# Side-chain swaps in a minibinder for universal stress protein

The target, universal stress protein: MKTILVPIDGSANSERALLKAKELADCLGSKIIVLNVISVRSTVSYYHFNARLAQDSMALDWPEIIKKTKADSQELLDKAKEMLGDSNVETVMLEEYGEEMARSIVNFANECGADLIVMGSNGLGSLSKRLYMGSVTTRVLHITDKPVLVIQ

The starting binder: MKEIEELFEEFKDDFEIFATLMPSLKKAVKEGKLESVETISKIMKGIASDFMRKLSEILEKNQ

In silico complex, binder last:
């Protein structure tokens, strides 16, 4: 067990996944790669249709919107690194323009040679639109041939 | 055939976004705003690539 990949979205579920990955990595001497995938398609859809609902004739500044999204992602990755303390940690930000998030995670796991993917389950009883990682976790389980540890 | 019609309906909003990006891209090119050209182009390419991939999957599944 040399490399553990932890995709995060800033949720409490992803924080629990981070901490469990730390326990494993500290025991096994593994490197942790913390991944945040920015779904640009989801971001674009959100801003486009909110602007249309507001009947805003102003053109959206996509470079600035993406820049702000990347800044938010960097803050998330920095916090995750702080939470992991003296562990062997690398952080990675992926901008995904076409692939679904789950496929992006699996492709990156293969590219970086991850031995294990640690993900949150998005919790039992979570039925809101905030259940992003849960549906992604299910999809990752269907696509990958790598071991996956799901933290509930 | 039903799967193909469902795919086009799934992408209806994406194609609307794509269409609004065309004049934005033209304006960015005309004004020499290279970062805007790159960003808008990536968004448009992402929509087209995702659609083409899903269409190919349907066509291969039916062969």
């Amino acid at each position: 067990m040399k490399t553990i990949l932890v995709p995060i979205d800033g949720s409490a579920n992803s924080e629990r996944a981070l901490l469990k990955a730390k326990e494993l990595a500290d025991c096994l001497g593994s490197k942790i790669i913390v991944l945040n995938v920015i779904s640009v398609r989801s971001t674009v859809s959100y801003y486009h249709f909110n602007a249309r609902l507001a009947q805003d004739s102003m053109a959206l500044d996509w470079p600035e919107i993406i820049k702000k999204t990347k800044a938010d992602s960097q803050e998330l990755l920095d916090k995750a690194k702080e939470m992991l303390g003296d562990s062997n940690v690398e952080t990675v930000m992926l901008e995904e323009y076409g692939e679904e998030m789950a496929r992006s995670i699996v492709n990156f796991a293969n590219e970086c040679g991850a031995d294990l993917i640690v993900m949150g389950s998005n919790g039992l009883g979570s039925l809101s639109k905030r259940l992003y990682m849960g549906s992604v976790t299910t999809r990752v389980l269907h696509i990958t041939d790598k071991p996956v540890l799901v933290i509930q | 055939m039903k799967e193909i019609e469902e795919l086009f309906e799934e992408f209806k909003d994406d194609f609307e976004i794509f269409a609004t990006l065309m004049p934005s891209l033209k304006k960015a090119v005309k004004e020499g705003k290279l970062e805007s050209v790159e960003t808008i182009s990536k968004i448009m390419k992402g929509i087209a690539s995702d659609f083409m991939r899903k269409l190919s999957e349907i066509l291969e599944k039916n062969q």

Everything said here about structures and binding comes from computational predictions, not from measurements.

## Contacts around the target's M58, W62 and P63

Could S24Q and I47F together weaken the interaction with the target? Unlikely; they are predicted to strengthen it. On binder helix 1, S24 has no steady contact, whereas the longer Q24 lies against the target's M58 and hydrogen-bonds to its W62. On helix 2, I47 only grazes the target's R41 and Y97, while the broad F47 ring rests on R41 and V44. Either swap could supply the gain, and this mutant becomes the parent sequence.

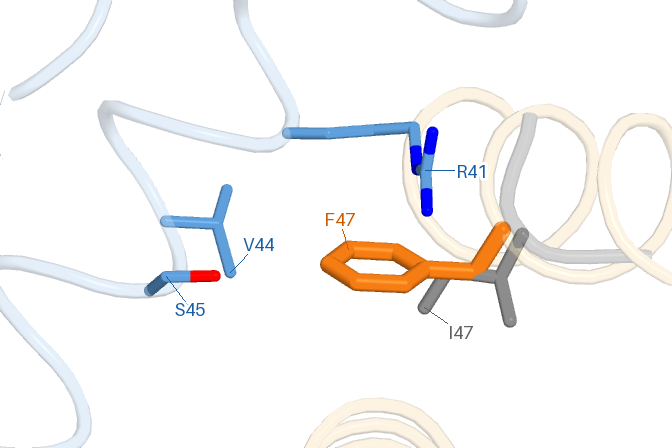
I47F beside the target's R41, V44 and S45, with the old side chain gray, the new one orange and target residues blue. Throughout, dashed lines are the polar contacts of just the one model drawn; only those that persist from model to model count as bonds in the text.

Up, down or flat: how does K27Q affect binding? Flat, in the prediction. Lysine and glutamine both just brush the target's M58, so the charge seems to matter little. Binder T20 gains a hydrogen bond to the target's H48, but the parent sequence stays as it is.

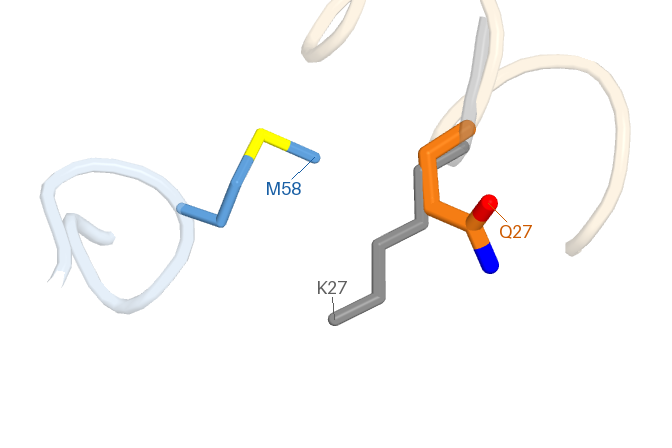
K27Q near the target's M58.

What do T39V and F47I do to binding? They are expected to leave it about unchanged. Valine, shaped like threonine but without the hydroxyl, keeps the contacts with the target's W62 and P63, while I47 gives up the ring's packing against R41 and V44. This hints that F47 is dispensable, though V39 could be masking a loss. Neither swap is kept.

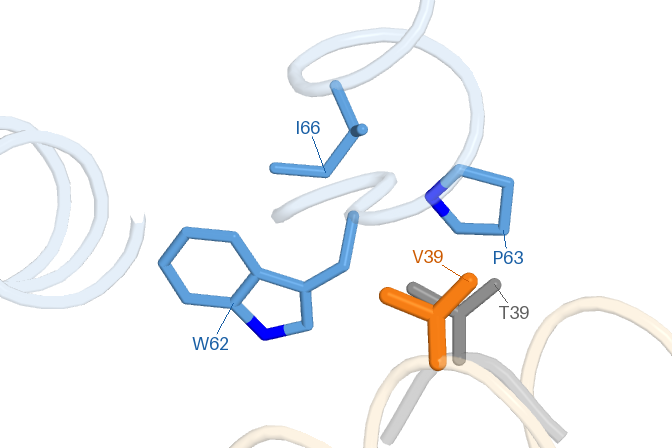
T39V with the target's W62, P63 and I66.

Could F11Y with T39L weaken the interaction? Unlikely; modelled binding stays similar. Binder position 11 loses a faint touch on the target's R41. The larger L39 reaches past the target's W62 and P63 to I66 and Y97, but binder E35 and S36 lose their hold on P63. Gains and losses may cancel, and the mutant is set aside.

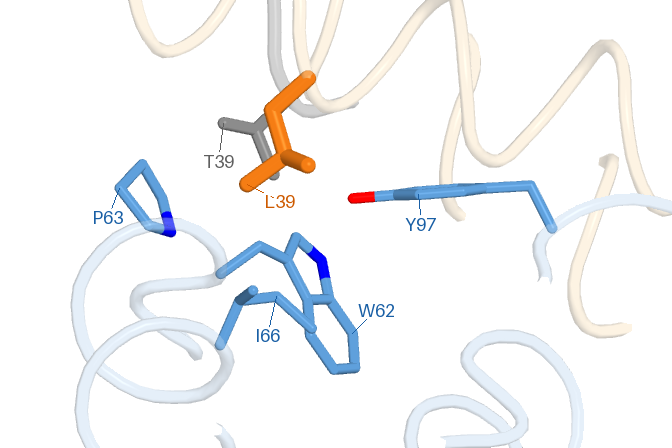
T39L among the target's W62, P63, I66 and Y97.

Does E35Q send binding up, down or leave it flat? The predicted effect is flat. Glutamine rests on the target's P63 as glutamate does, suggesting that this contact needs no charge. A hydrogen bond again appears between binder T20 and the target's H48 without clear benefit, and E35 stays.

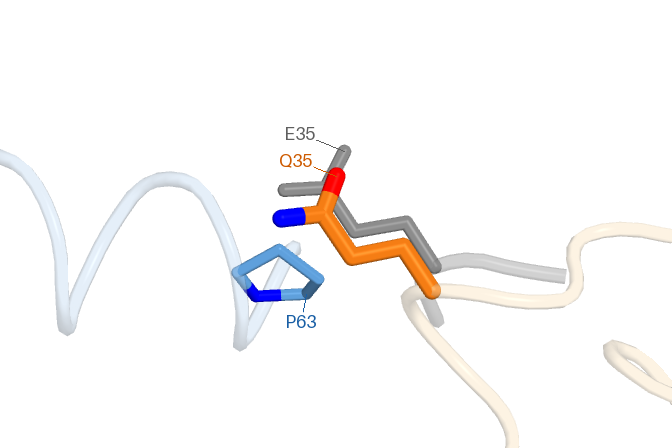
E35Q next to the target's P63.

## The target's Y97 loop and the helices bearing F49 and W62

What does G46Q do to binding? It greatly impairs predicted binding. G46, on helix 2, skims the target's R41, Y97 and G98. Glutamine presses against Y97 and G98, and binder I43 loses its contact with Y97. Having no side chain, glycine probably lets the helix sit close to this loop, and it is retained.

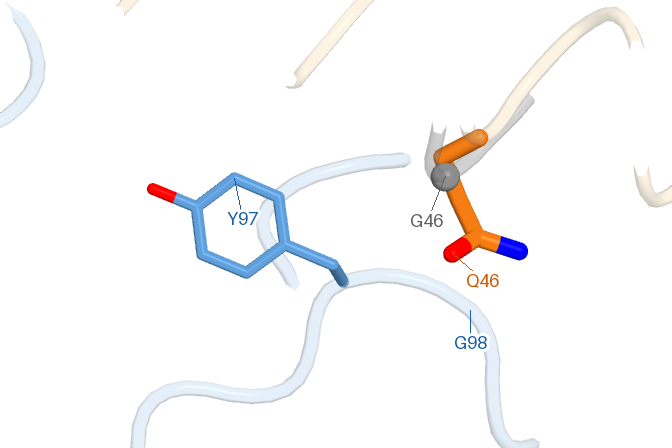
G46Q beside the target's Y97 and G98.

Could D13S weaken the interaction? Yes, it is predicted to. D13, on helix 1, leans on the target's F49, whereas the shorter serine finds no steady partner, and binder I17 loses F49 too. Aspartate may help seat this stretch of helix against the ring, so the parent sequence keeps it.

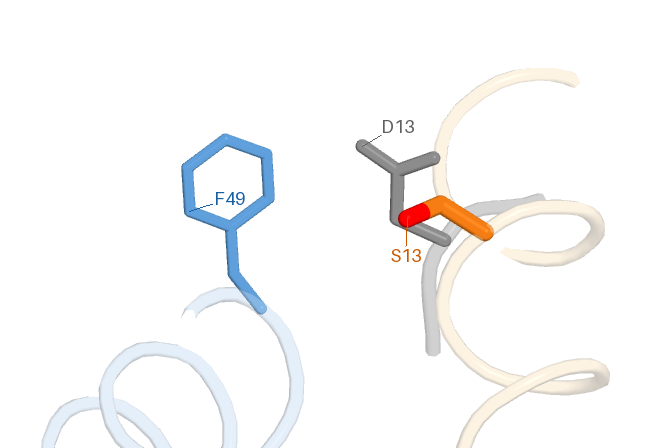
D13S near the target's F49.

Up, down or flat: where does I17V take binding? Flat, as computed. I17 touches the target's S45, H48 and F49, while valine, a carbon smaller, keeps only H48 and F49. A branched hydrophobic side chain against those rings seems sufficient, but the swap is not carried forward.

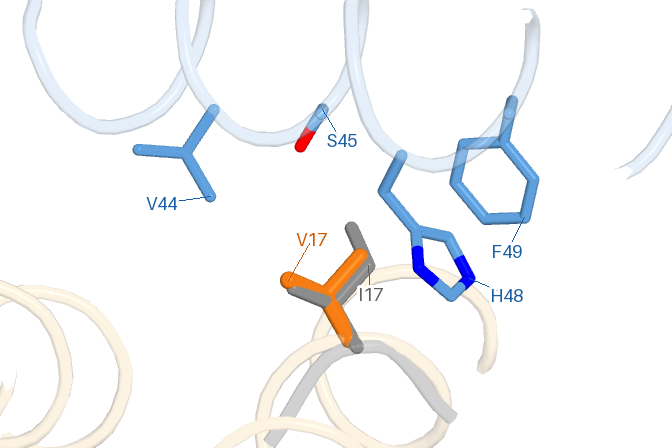
I17V with the target's V44, S45, H48 and F49.

How does I40Y change binding? It is predicted to impair it severely. Binder I40 sits against the target's W62, and tyrosine adds P63. Over on helix 1, however, D13 and I17 lose the target's F49, and T20 loses its H48. The bulky ring may shift the way the helices sit on the target. I40 remains.

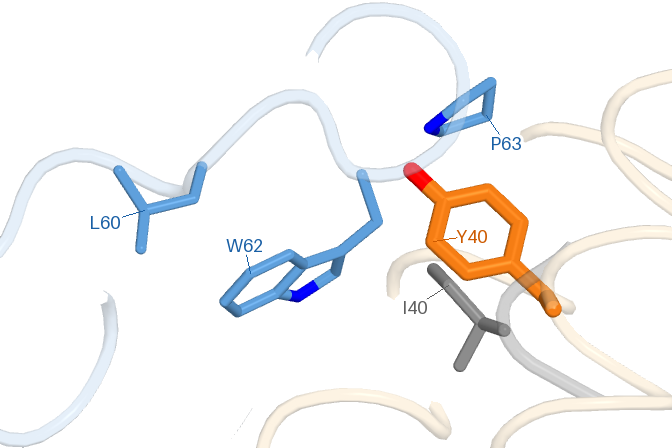
I40Y beside the target's L60, W62 and P63.

Could I17A with I40V weaken the interaction? Yes, the prediction is far weaker binding. V40 still meets the target's W62, but A17 keeps only H48, losing S45 and F49. Helix 1 contacts rearrange: D14 picks up the target's R41 and S45, T20 trades H48 for S57, and D13 leaves F49. Alanine may be too small, although the swaps cannot be judged separately. Both are dropped.

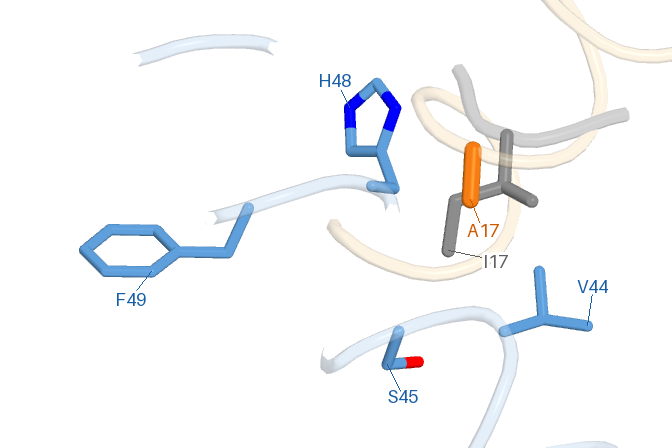
I17A with the target's V44, S45, H48 and F49.

## The surface on either side of the target's W62

Is binding up, down or flat with Q24W and E35M? Down, and by a large predicted margin. W24 exchanges glutamine's contact with the target's M58 and hydrogen bond to W62 for packing along L60 to P63 and a bond to the L60 backbone. M35 loses the target's P63, as does binder S36. Binder T39 and I43 gain contacts, but I17 comes off the target's F49 and T20 off H48. The new packing apparently cannot repay these losses, and neither swap is adopted.

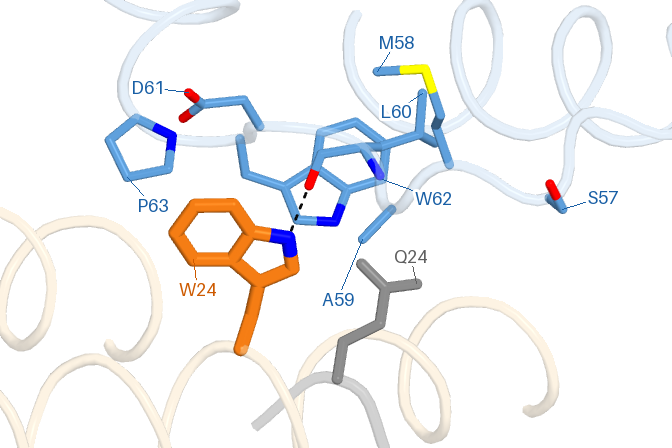
Q24W along the target's S57 to P63 stretch.

What does I43Y do to binding? It sharply impairs modelled binding. I43, on helix 2, nestles among the target's V44, W62 and Y97. The mutant cannot be placed reliably on the target, so its contacts are unknown. Tyrosine may simply not fit this hydrophobic site, and I43 stays.

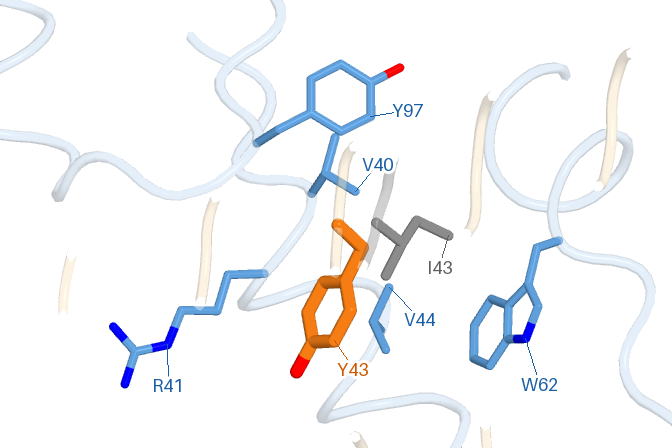
I43Y with the target's V40, R41, V44, W62 and Y97.

Could D13Q with Q24T weaken the interaction? Yes, a large loss is expected. Q13 fails to hold the target's F49, and binder I17 loses it too, as with D13S. The short T24 only grazes the target's L60, giving up M58 and the hydrogen bond to W62. Either swap could be responsible, and a new salt bridge from binder E10 to the target's R41 does not compensate. The parent sequence stands.

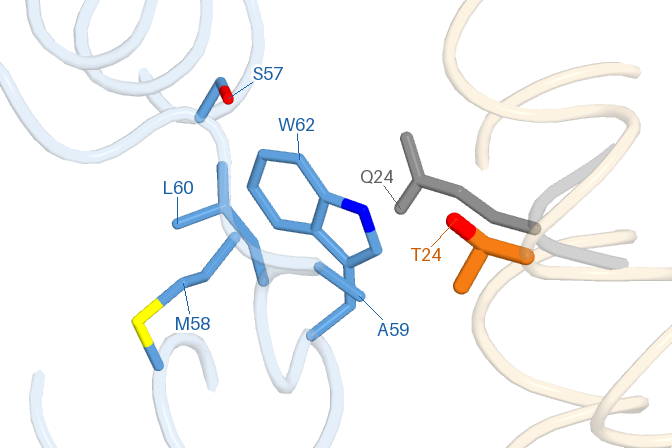
Q24T near the target's S57, M58, L60 and W62.

Up, down or flat: how does I43L affect binding? Far down, in the prediction. Leucine meets the same target residues as isoleucine, V44, W62 and Y97, so the contacts do not explain the drop. Together with I43Y, this suggests that the site is sensitive to exact shape. Isoleucine is retained.

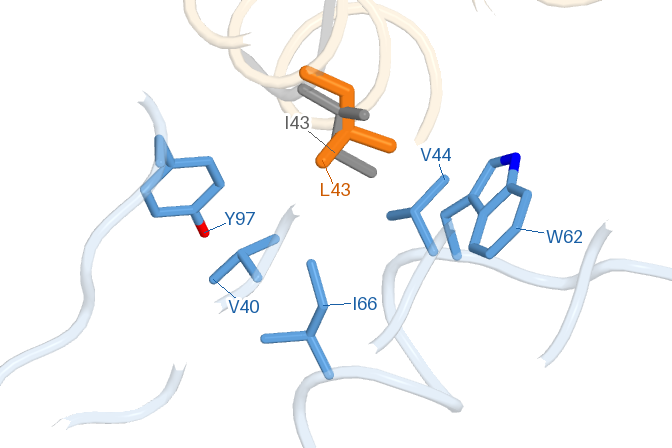
I43L among the target's V40, V44, W62, I66 and Y97.

## Helix 1 beside the target's M58

What does P23K do to binding? It enhances predicted binding. P23 has no lasting contact with the target, while lysine lays its long side chain against M58, and binder Q24 gains a hydrogen bond to the target's S57 backbone. Removing proline may also let the helix settle more comfortably. This mutant becomes the parent sequence.

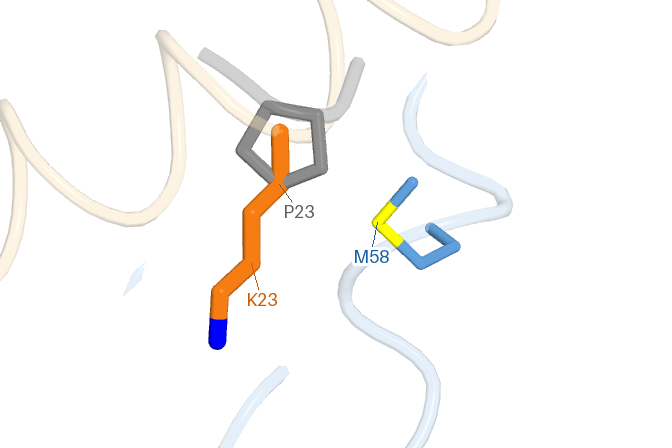
P23K beside the target's M58.

Could K27E weaken the interaction? Unlikely; it is expected to stay similar. In the new parent sequence K27 rests on the target's M58, and glutamate does likewise. As with K27Q, charge appears unimportant, perhaps because the side chain's carbon stem makes the contact. K27 stays.

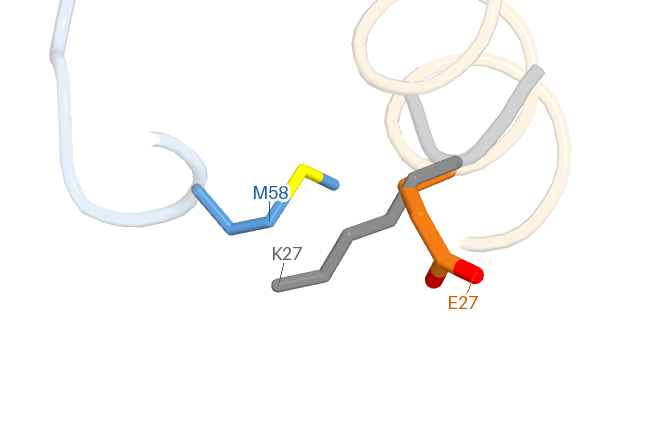
K27E next to the target's M58.

## The target helix carrying R41 and H48

Is binding up, down or flat with F11N? Up, according to the prediction. F11 only brushes the target's R41, and N11 has no steady contact. Binder D14 loses its salt bridge to R41, and binder R53 comes close to that like charge, so the contacts do not account for the gain. The swap joins the parent sequence.

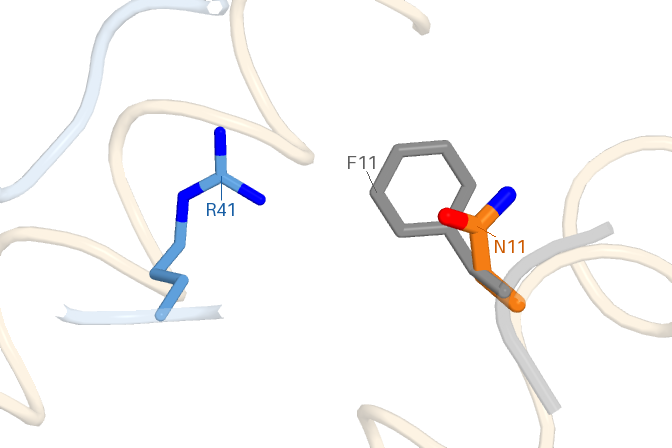
F11N near the target's R41.

What do T20F and I40L do to binding? They are predicted to impair it greatly. Where T20 touches the target's H48, F20 spreads across Y47, H48, A51 and W62, and L40 keeps W62. Despite gains elsewhere, binder D13 and E16 lose the target's F49, and E16 loses its hydrogen bond to H48. The ring may lever this part of helix 1 away, though L40 could contribute. Neither is kept.

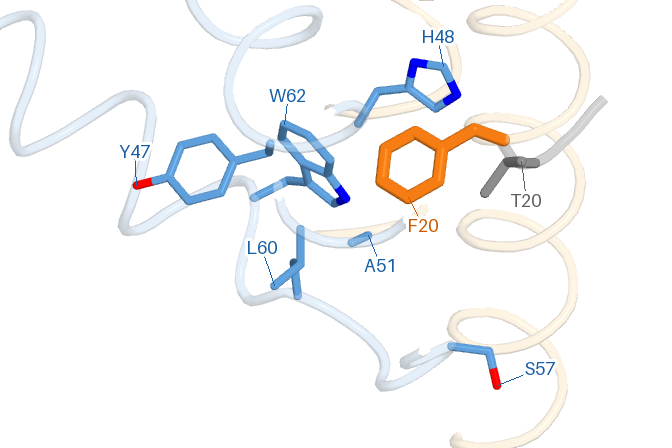
T20F among the target's Y47, H48, A51 and W62.

Could E16S with F47W weaken the interaction? Yes, computed binding falls a long way. E16 forms a salt bridge with the target's R52, hydrogen-bonds to H48 and lies against F49, while serine scarcely reaches H48 and R52. W47 keeps the target's R41 and V44, but binder D50 stops packing against R41, and R53 loses its bond to the target's G98 backbone. Lost polar contacts, added bulk or both may be responsible, and the mutant is set aside.

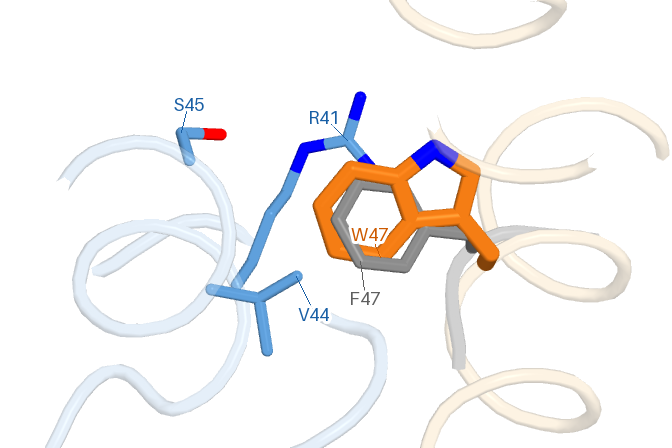
F47W beside the target's R41, V44 and S45.

## The whole interface

The best design carries F11N, P23K, S24Q and I47F. It is predicted to bind far better than the starting binder, with a confidently modelled interface.

Its sequence is: MKEIEELFEENKDDFEIFATLMKQLKKAVKEGKLESVETISKIMKGFASDFMRKLSEILEKNQ

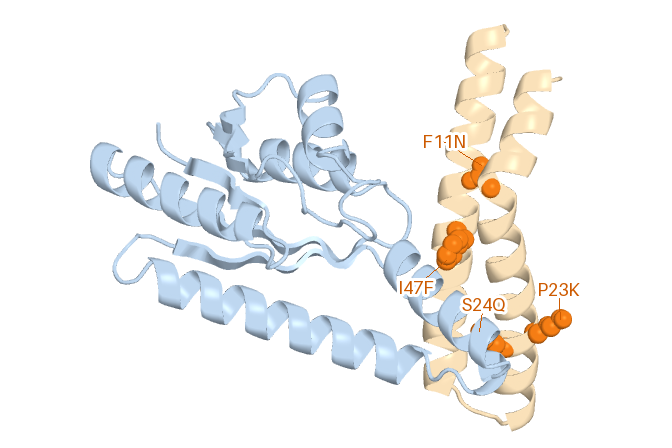
The final complex, with the target pale blue, the binder pale orange and side chains that differ from the start as orange spheres.

What does this target want from a binder? On helix 2, the predictions favor isoleucine at position 43, fitted among the target's V44, W62 and Y97, with I40 against W62 and glycine at 46 beside the Y97 loop. F47 covers the target's R41 and V44, though its own contribution is uncertain. Binder D50 and R53 pair with the opposite charges of the target's R41 and E99.

On helix 1, they favor D13, E16, a branched hydrophobic residue at 17 and T20, all facing the target's H48, F49 and R52 patch. Farther along, they favor lysine over proline at 23, against the target's M58, and a glutamine at 24 that can hydrogen-bond to W62 and S57. Asparagine is preferred to phenylalanine at 11 for unclear reasons, while binder positions 27, 35 and 39 tolerate some variation.

The predictions argue against leucine or tyrosine at 43, glutamine at 46, tyrosine at 40 and serine at 13. Large rings at 20 and 24 and tryptophan at 47 also fare poorly, though only tested alongside other swaps. Extra local packing is best avoided when it costs helix 1 its hold on the target's H48 and F49.